# Tuning a nanobody against a DUF488 protein

The target is a DUF488 domain-containing protein from Planctomycetota.

Target sequence: MSVGIKTKSIYDEGTPGEGFRLLVMRRWPRGIRKTRIDEWDRDLSPSLGLLNDWIKKKIHFKEFKKRYVNEMRGSLQRQKIQLLAERAEKETIILLCHEEEDTYCHRKMLKELIDKCR

Starting nanobody, numbered sequentially rather than by an antibody scheme: DVQLVESGGGLVQPGGSLRLSCAASESISGHYSMAWYRQGPGEQRELVAVITSNGLTNYADSVKGRFTISRDNAKNMVYLLMSNLRPEDTAVYYCNRSSSGPWGQGTQVTVSS

Co-folded model of the target and the binder:
Amino acid sequence: MSVGIKTKSIYDEGTPGEGFRLLVMRRWPRGIRKTRIDEWDRDLSPSLGLLNDWIKKKIHFKEFKKRYVNEMRGSLQRQKIQLLAERAEKETIILLCHEEEDTYCHRKMLKELIDKCR
Amino acid sequence: DVQLVESGGGLVQPGGSLRLSCAASESISGHYSMAWYRQGPGEQRELVAVITSNGLTNYADSVKGRFTISRDNAKNMVYLLMSNLRPEDTAVYYCNRSSSGPWGQGTQVTVSS
């Protein structure tokens, strides 16, 4: 069995047994039923302020990435990331958000943060 | 929204034991990690223990070996068995899903020598 952290769009088709599906979005994604995920964690998603700045094009991706990584240095976020890193040694965790591509999505940054704790 | 009601707190001497309960208003089976948090006087809320939807557990270093989290999905209950309690365990204890809030009233645990 493959174990570790993977990233995916919530809008991509799921595969039975693919892993533990963790949604990391501040708001619930439009058109998605609760059965598409196993857990929803808002604490590991960008804050509303950061999301608003990004969505309204007030900041470029370099600043979005910098602010997101800084938000993940919070005490609760660090505890959660550490626990996910330990869990990923035993099962596959699928990080989900709405973006089709990893390039400009916090799920890739979160994967990198978790992998650094493994 | 799920409502969570904590109970089972109280005053206990150092070395004593307590069992906290968390009753959920909706089914928690199959979809959610559940967690206990605590907040001491003048402190920030901290994560104490987690139990995943498939039963894996993890604990803060300060409570490993002394606390046990469990769940009964049929009854929509989560428990925290606390043993060998110390004064520093004094706090209001909250259960929650792995995400932030909303928070219940919590249950006070006071360990007094």

All structures and binding outcomes here are computed predictions, not experimental measurements.

## Trial 1: Ser33Arg, Ser53Arg, Ser98Asn

Binder Ser33 (CDR1) and Ser98 (CDR3) hydrogen-bond to target Glu39, while Ser53 (CDR2) grazes target Phe20. The triple mutant underperforms the starting design in silico and is dropped. No reliable pose emerges. The arginines may be too bulky, but no single mutation can be blamed.

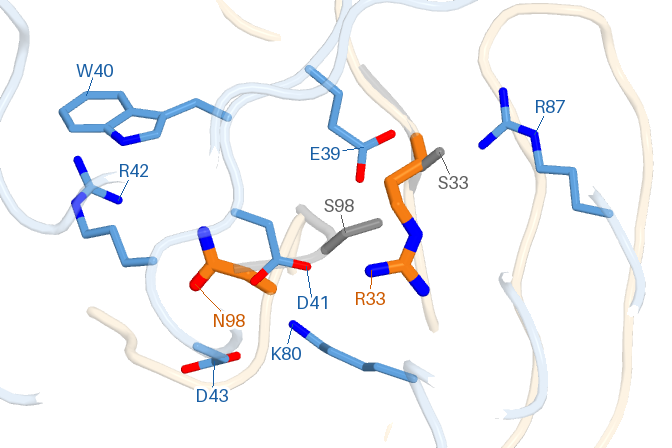
Ser33Arg and Ser98Asn laid onto the earlier pose, with old side chains gray, new ones orange and target residues, including Glu39 and Arg42, blue. Here and below, any dashes link polar atoms that lie close in one sampled model; the text follows the consensus of the predictions, so the two can differ.

## Trial 2: Leu56Gln, Ser98Gly, Ser99Leu

In CDR2, Leu56 brushes target Arg87 and Glu91; in CDR3, Ser98 and Ser99 hydrogen-bond to target Glu39 and Arg42, respectively. This variant is inferior by the score, so the start remains the baseline. Its placement is uncertain, possibly because two hydrogen-bonding hydroxyls disappear together.

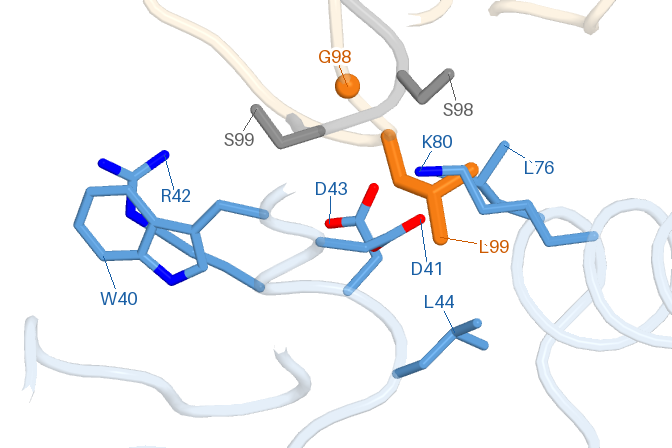
Ser99Leu and Ser98Gly laid onto the earlier pose, near target Arg42, Asp43 and Leu76.

## Trial 3: Ser98Asp

A carboxylate replaces the binder hydroxyl that bonds to target Glu39. The mutant outperforms the baseline in silico and takes its place. Asp98 forms a salt bridge with target Arg42, and binder Ser99 gains backbone and side-chain hydrogen bonds to target Asp43. These gains apparently outweigh repulsion between Asp98 and that same aspartate.

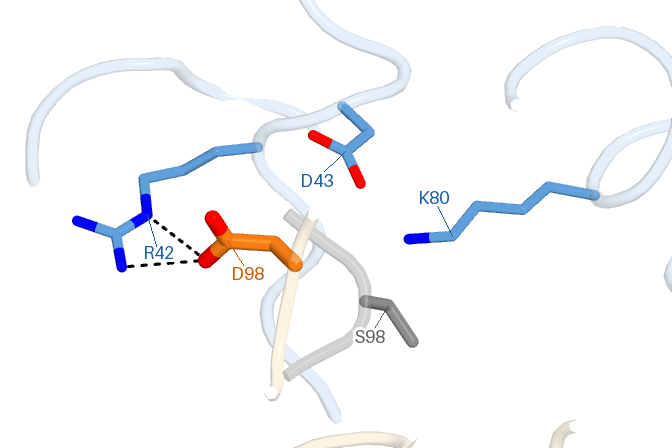
Ser98Asp with target Arg42, Asp43 and Lys80, the old binder laid onto the new pose.

## Trial 4: His31Phe, Asp98Thr, Ser99Ala

His31 in CDR1 rests against target Lys34 and shares a backbone hydrogen bond with target Trp40. Binder Asp98 and Ser99 hold target Arg42 and Asp43. The combination underperforms in silico and is discarded. It yields no dependable pose; losing the polar CDR3 side chains is a plausible but unproven cause.

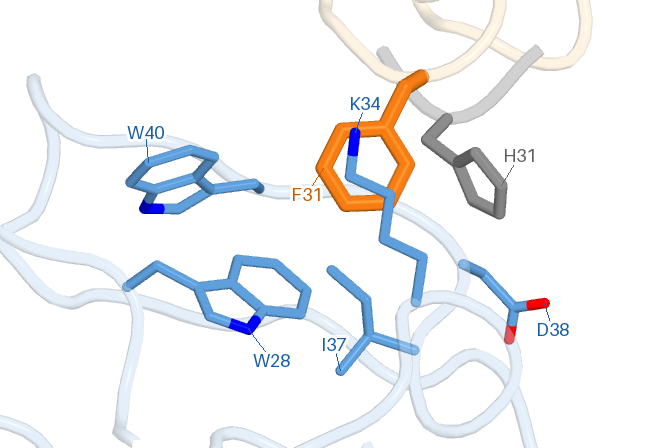
His31Phe beside target Trp28, Lys34 and Trp40.

## Trial 5: Asn58Asp

Asn58 in CDR2 lies against target Leu83. By the score, aspartate is inferior, and the baseline stands. The complex cannot be modelled with confidence. Since the side chain keeps nearly the same shape, the likely cost is a negative charge beside a hydrophobic residue.

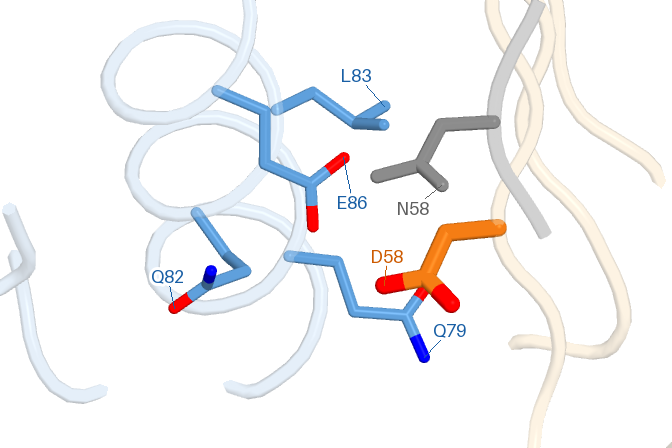
Asn58Asp near target Gln79, Leu83 and Glu86.

## Trial 6: His31Ile, Asn54His, Asn58Gly

Binder His31 contacts target Lys34 and Trp40, Asn54 in CDR2 skims target Phe20, Arg87 and Glu91, and binder Asn58 meets target Leu83. Together the mutations outperform the baseline in silico, and all three are kept.

Ile31 retains the backbone bond and nestles against target Lys34 and the stretch from Ile37 to Trp40. His54 leans on target Phe20 and Asp38, while Gly58 makes little contact. Binder Val50 also reaches target Leu76, and the backbone of binder Tyr59 bonds to target Gln79. Broader packing probably helps, though the credit cannot be divided.

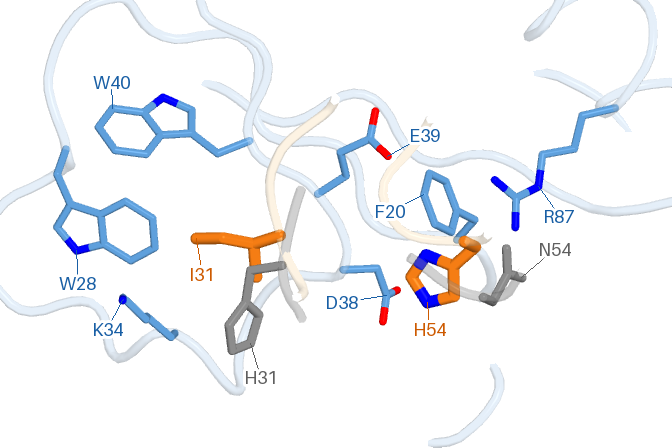
His31Ile and Asn54His with target Phe20, Lys34, Asp38 and Trp40.

## Trial 7: Thr57Trp

Thr57 in CDR2 only just reaches target Leu83. Tryptophan proves inferior by the score and is not kept. It does settle against that leucine, but the pose shifts: binder Tyr32 and Thr52 gain contacts around target Glu39, while binder Ile31 loses target Lys34, Ile37 and Asp38. The large ring seems to gain local packing at the expense of the fit elsewhere.

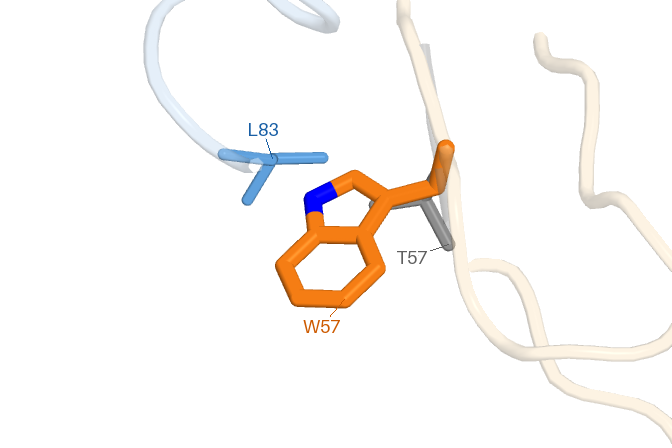
Thr57Trp and target Leu83, the old binder laid onto the new pose.

## Trial 8: Arg97Asn

Arg97 in CDR3 sits near another positive charge, target Arg42. The mutant performs about the same in silico, so arginine stays. Asn97 makes only glancing contact. Binder Asp98 gains a salt bridge to target Arg26, but binder Ile31 and His54 lose their packing against target Asp38. These changes may cancel.

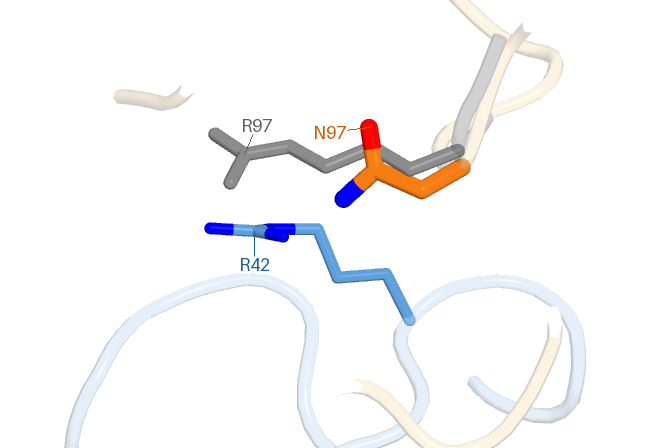
Arg97Asn beside target Arg42.

## Trial 9: Ile31Lys

Binder Ile31 lies along target Lys34 and Ile37 through Trp40. Lysine outperforms it in silico by a wide margin and enters the baseline. Lys31 hydrogen-bonds to the backbone of target Lys34 and Ile37 while preserving the main-chain bond to Trp40. Binder Asp98 now also presses against target Arg42, although binder His54 loses target Asp38. With backbone carbonyls available, this site probably favors a hydrogen-bond donor over pure hydrocarbon.

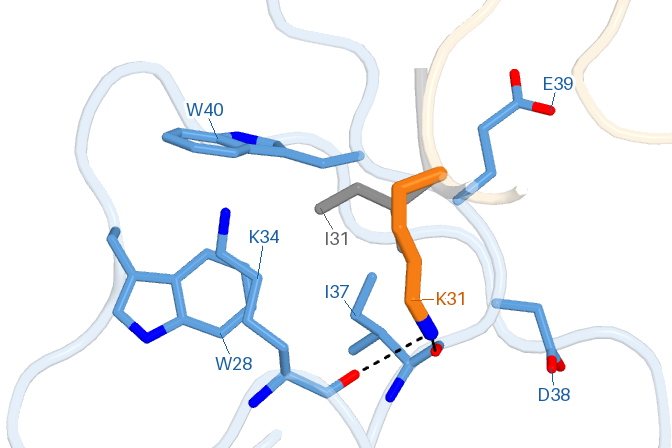
Ile31Lys with target Lys34, Ile37 and Trp40.

## Trial 10: His54Asp

Binder His54 rests on target Phe20. The aspartate variant is superior by the score and becomes the baseline. Asp54 forms a salt bridge with target Arg87, despite lying near target Glu39. As at binder position 98, pairing with an arginine appears to be worth the cost of an acidic neighbor.

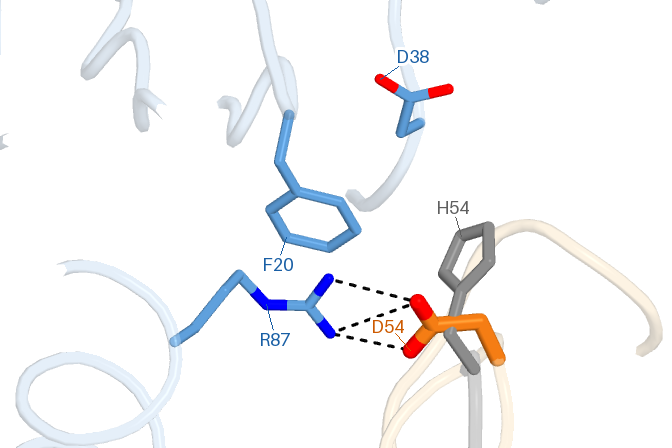
His54Asp near target Phe20, Asp38 and Arg87.

## Trial 11: Lys31His

This mutation restores the original residue where binder Lys31 bonds to the backbone of target Lys34 and Ile37. The two are roughly level in silico, and lysine is retained. His31 packs against both residues and keeps the bond to target Trp40, while binder Ser33 gains a hydrogen bond to target Asp41. Lysine's particular bonds thus seem replaceable when another polar side chain fills the site.

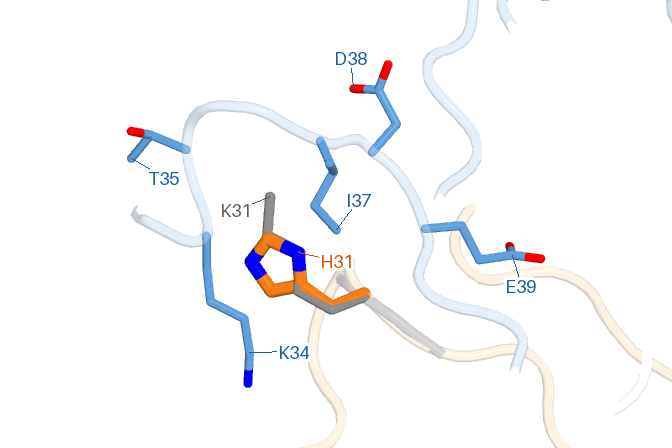
Lys31His beside target Lys34, Thr35 and Ile37.

## Trial 12: Lys31Phe, Asp54Asn, Asp98Asn

Binder Lys31 bonds to the target backbone, while Asp54 and Asp98 pair with target Arg87 and Arg42. The variant is far inferior by the score and is rejected. Phe31 packs broadly, reaching target Trp28, and Asn54 still hydrogen-bonds to target Arg87, but Asn98 scarcely engages. Losing both salt bridges is a likely cause, though the effect of phenylalanine cannot be separated.

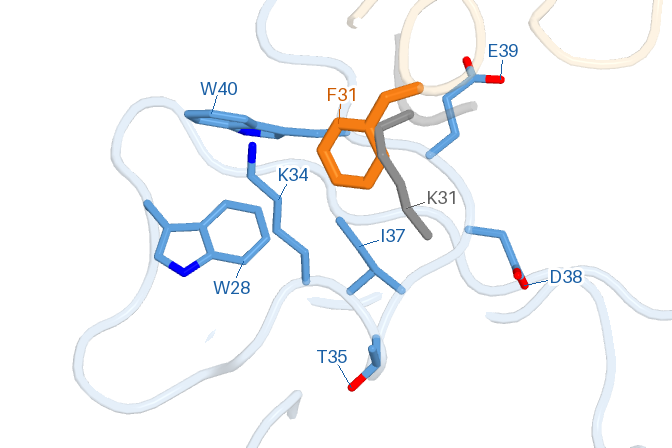
Lys31Phe among target Trp28, Lys34, Ile37 and Trp40.

## Trial 13: Asp54Phe, Arg97Trp, Ser99His

On the binder, Asp54 pairs with target Arg87, Arg97 neighbors target Arg42, and Ser99 bonds to target Asp43. In silico, the mutant greatly underperforms the baseline, which stays. Phe54 lies against target Phe20 and Arg87, Trp97 against target Arg42, and His99 against target Leu76. Ring packing apparently fails to replace the lost salt bridge and hydrogen bonds.

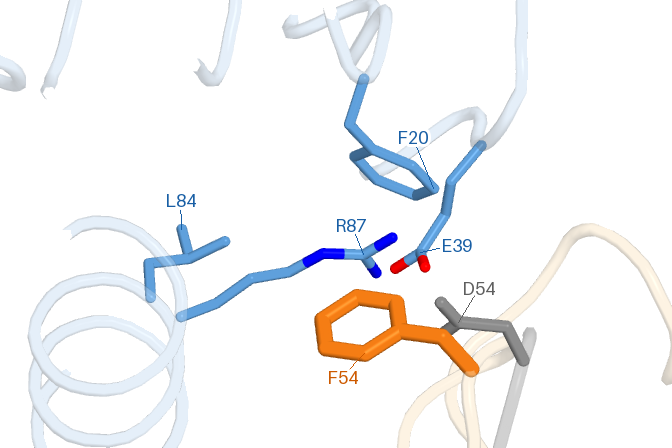
Asp54Phe with target Phe20, Glu39 and Arg87.

## Trial 14: Tyr59Ser

Tyr59 in CDR2 hydrogen-bonds through its backbone to target Gln79. Serine is comparable by the score and is not adopted. The bond survives, and binder Ser33 gains one to target Asp41. The ring probably contributes little to this interface.

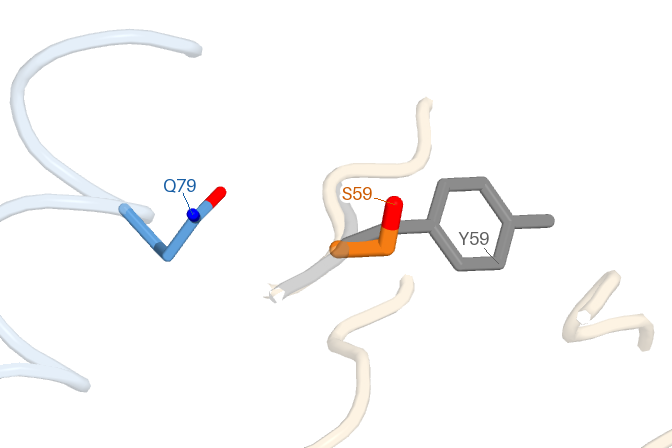
Tyr59Ser beside target Gln79.

## Trial 15: Ser100Ala

Ser100 in CDR3 makes faint contact with target Arg26. Removing its hydroxyl makes little difference in silico, and the baseline holds. Ala100 has no persistent partner, suggesting that the position is peripheral in this pose.

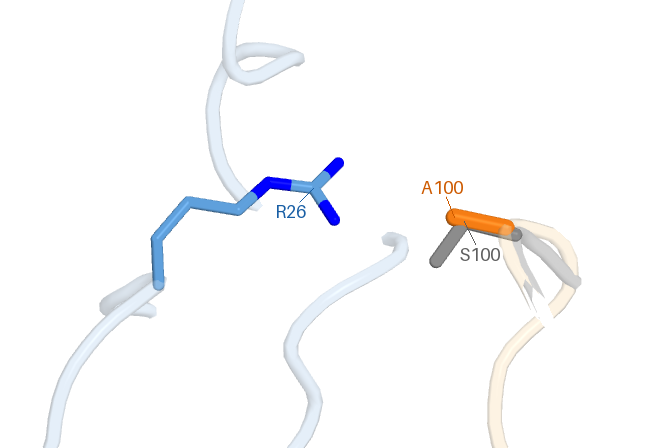
Ser100Ala near target Arg26.

## Trial 16: Ser99Lys

Binder Ser99 engages target Asp43 through both backbone and hydroxyl. By the score, lysine roughly ties with serine, which remains. Lys99 keeps only the backbone bond, so the hydroxyl appears dispensable here.

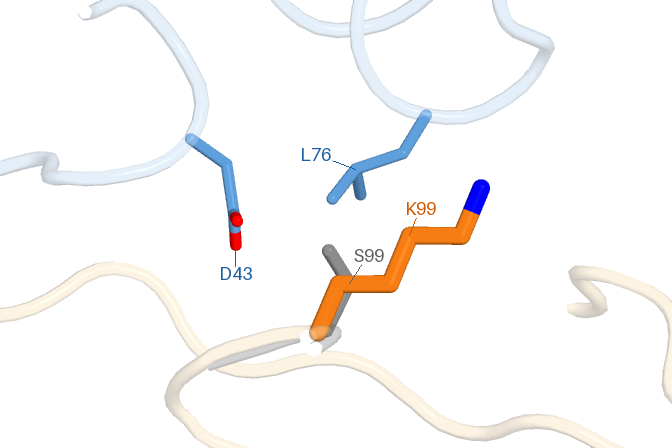
Ser99Lys with target Asp43 and Leu76.

## Trial 17: Tyr32Phe

Tyr32 in CDR1 sits against target Trp40. The mutant essentially matches the baseline in silico and does not replace it. Phe32 makes the same contact, implying that the ring suffices without its hydroxyl.

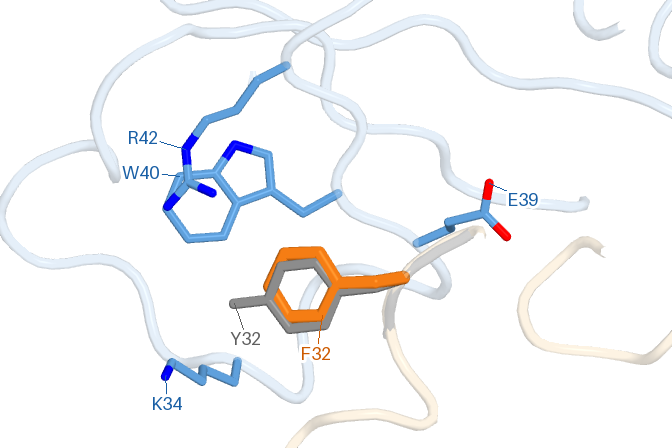
Tyr32Phe near target Glu39, Trp40 and Arg42.

## What the predictions favor

The best design comes from trial 10 and carries His31Lys, Asn54Asp, Asn58Gly and Ser98Asp relative to the start. It far outperforms the starting nanobody in silico, and its interface is modelled with confidence.

Final sequence: DVQLVESGGGLVQPGGSLRLSCAASESISGKYSMAWYRQGPGEQRELVAVITSDGLTGYADSVKGRFTISRDNAKNMVYLLMSNLRPEDTAVYYCNRDSSGPWGQGTQVTVSS

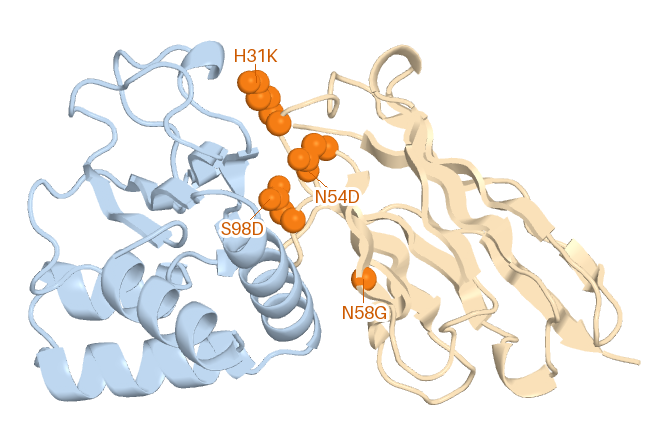
The final complex, with the target pale blue, the binder pale orange and side chains that differ from the start as orange spheres.

The predictions favor aspartates at binder positions 54 and 98, paired with target Arg87 and Arg42; a single mutation supports each. At binder position 31 they favor lysine or histidine against target Lys34 and Ile37, with the backbone bonded to target Trp40.

Around these anchors, binder Ser33 and Ser53 hydrogen-bond to target Glu39, and an aromatic ring at binder position 32 meets target Trp40. Framework Leu47, with Val50 and Leu56 of CDR2, covers the target's helical surface between Ser75 and Arg87. Binder positions 59 and 99 appear to work mainly through their backbones and, like 97 and 100, tolerate some substitution.

The predictions disfavor aspartate at binder position 58, tryptophan at 57, and combinations that trade the salt bridges for neutral or bulky side chains. Against this target, well-placed polar partners are expected to do more for affinity than added hydrophobic contact.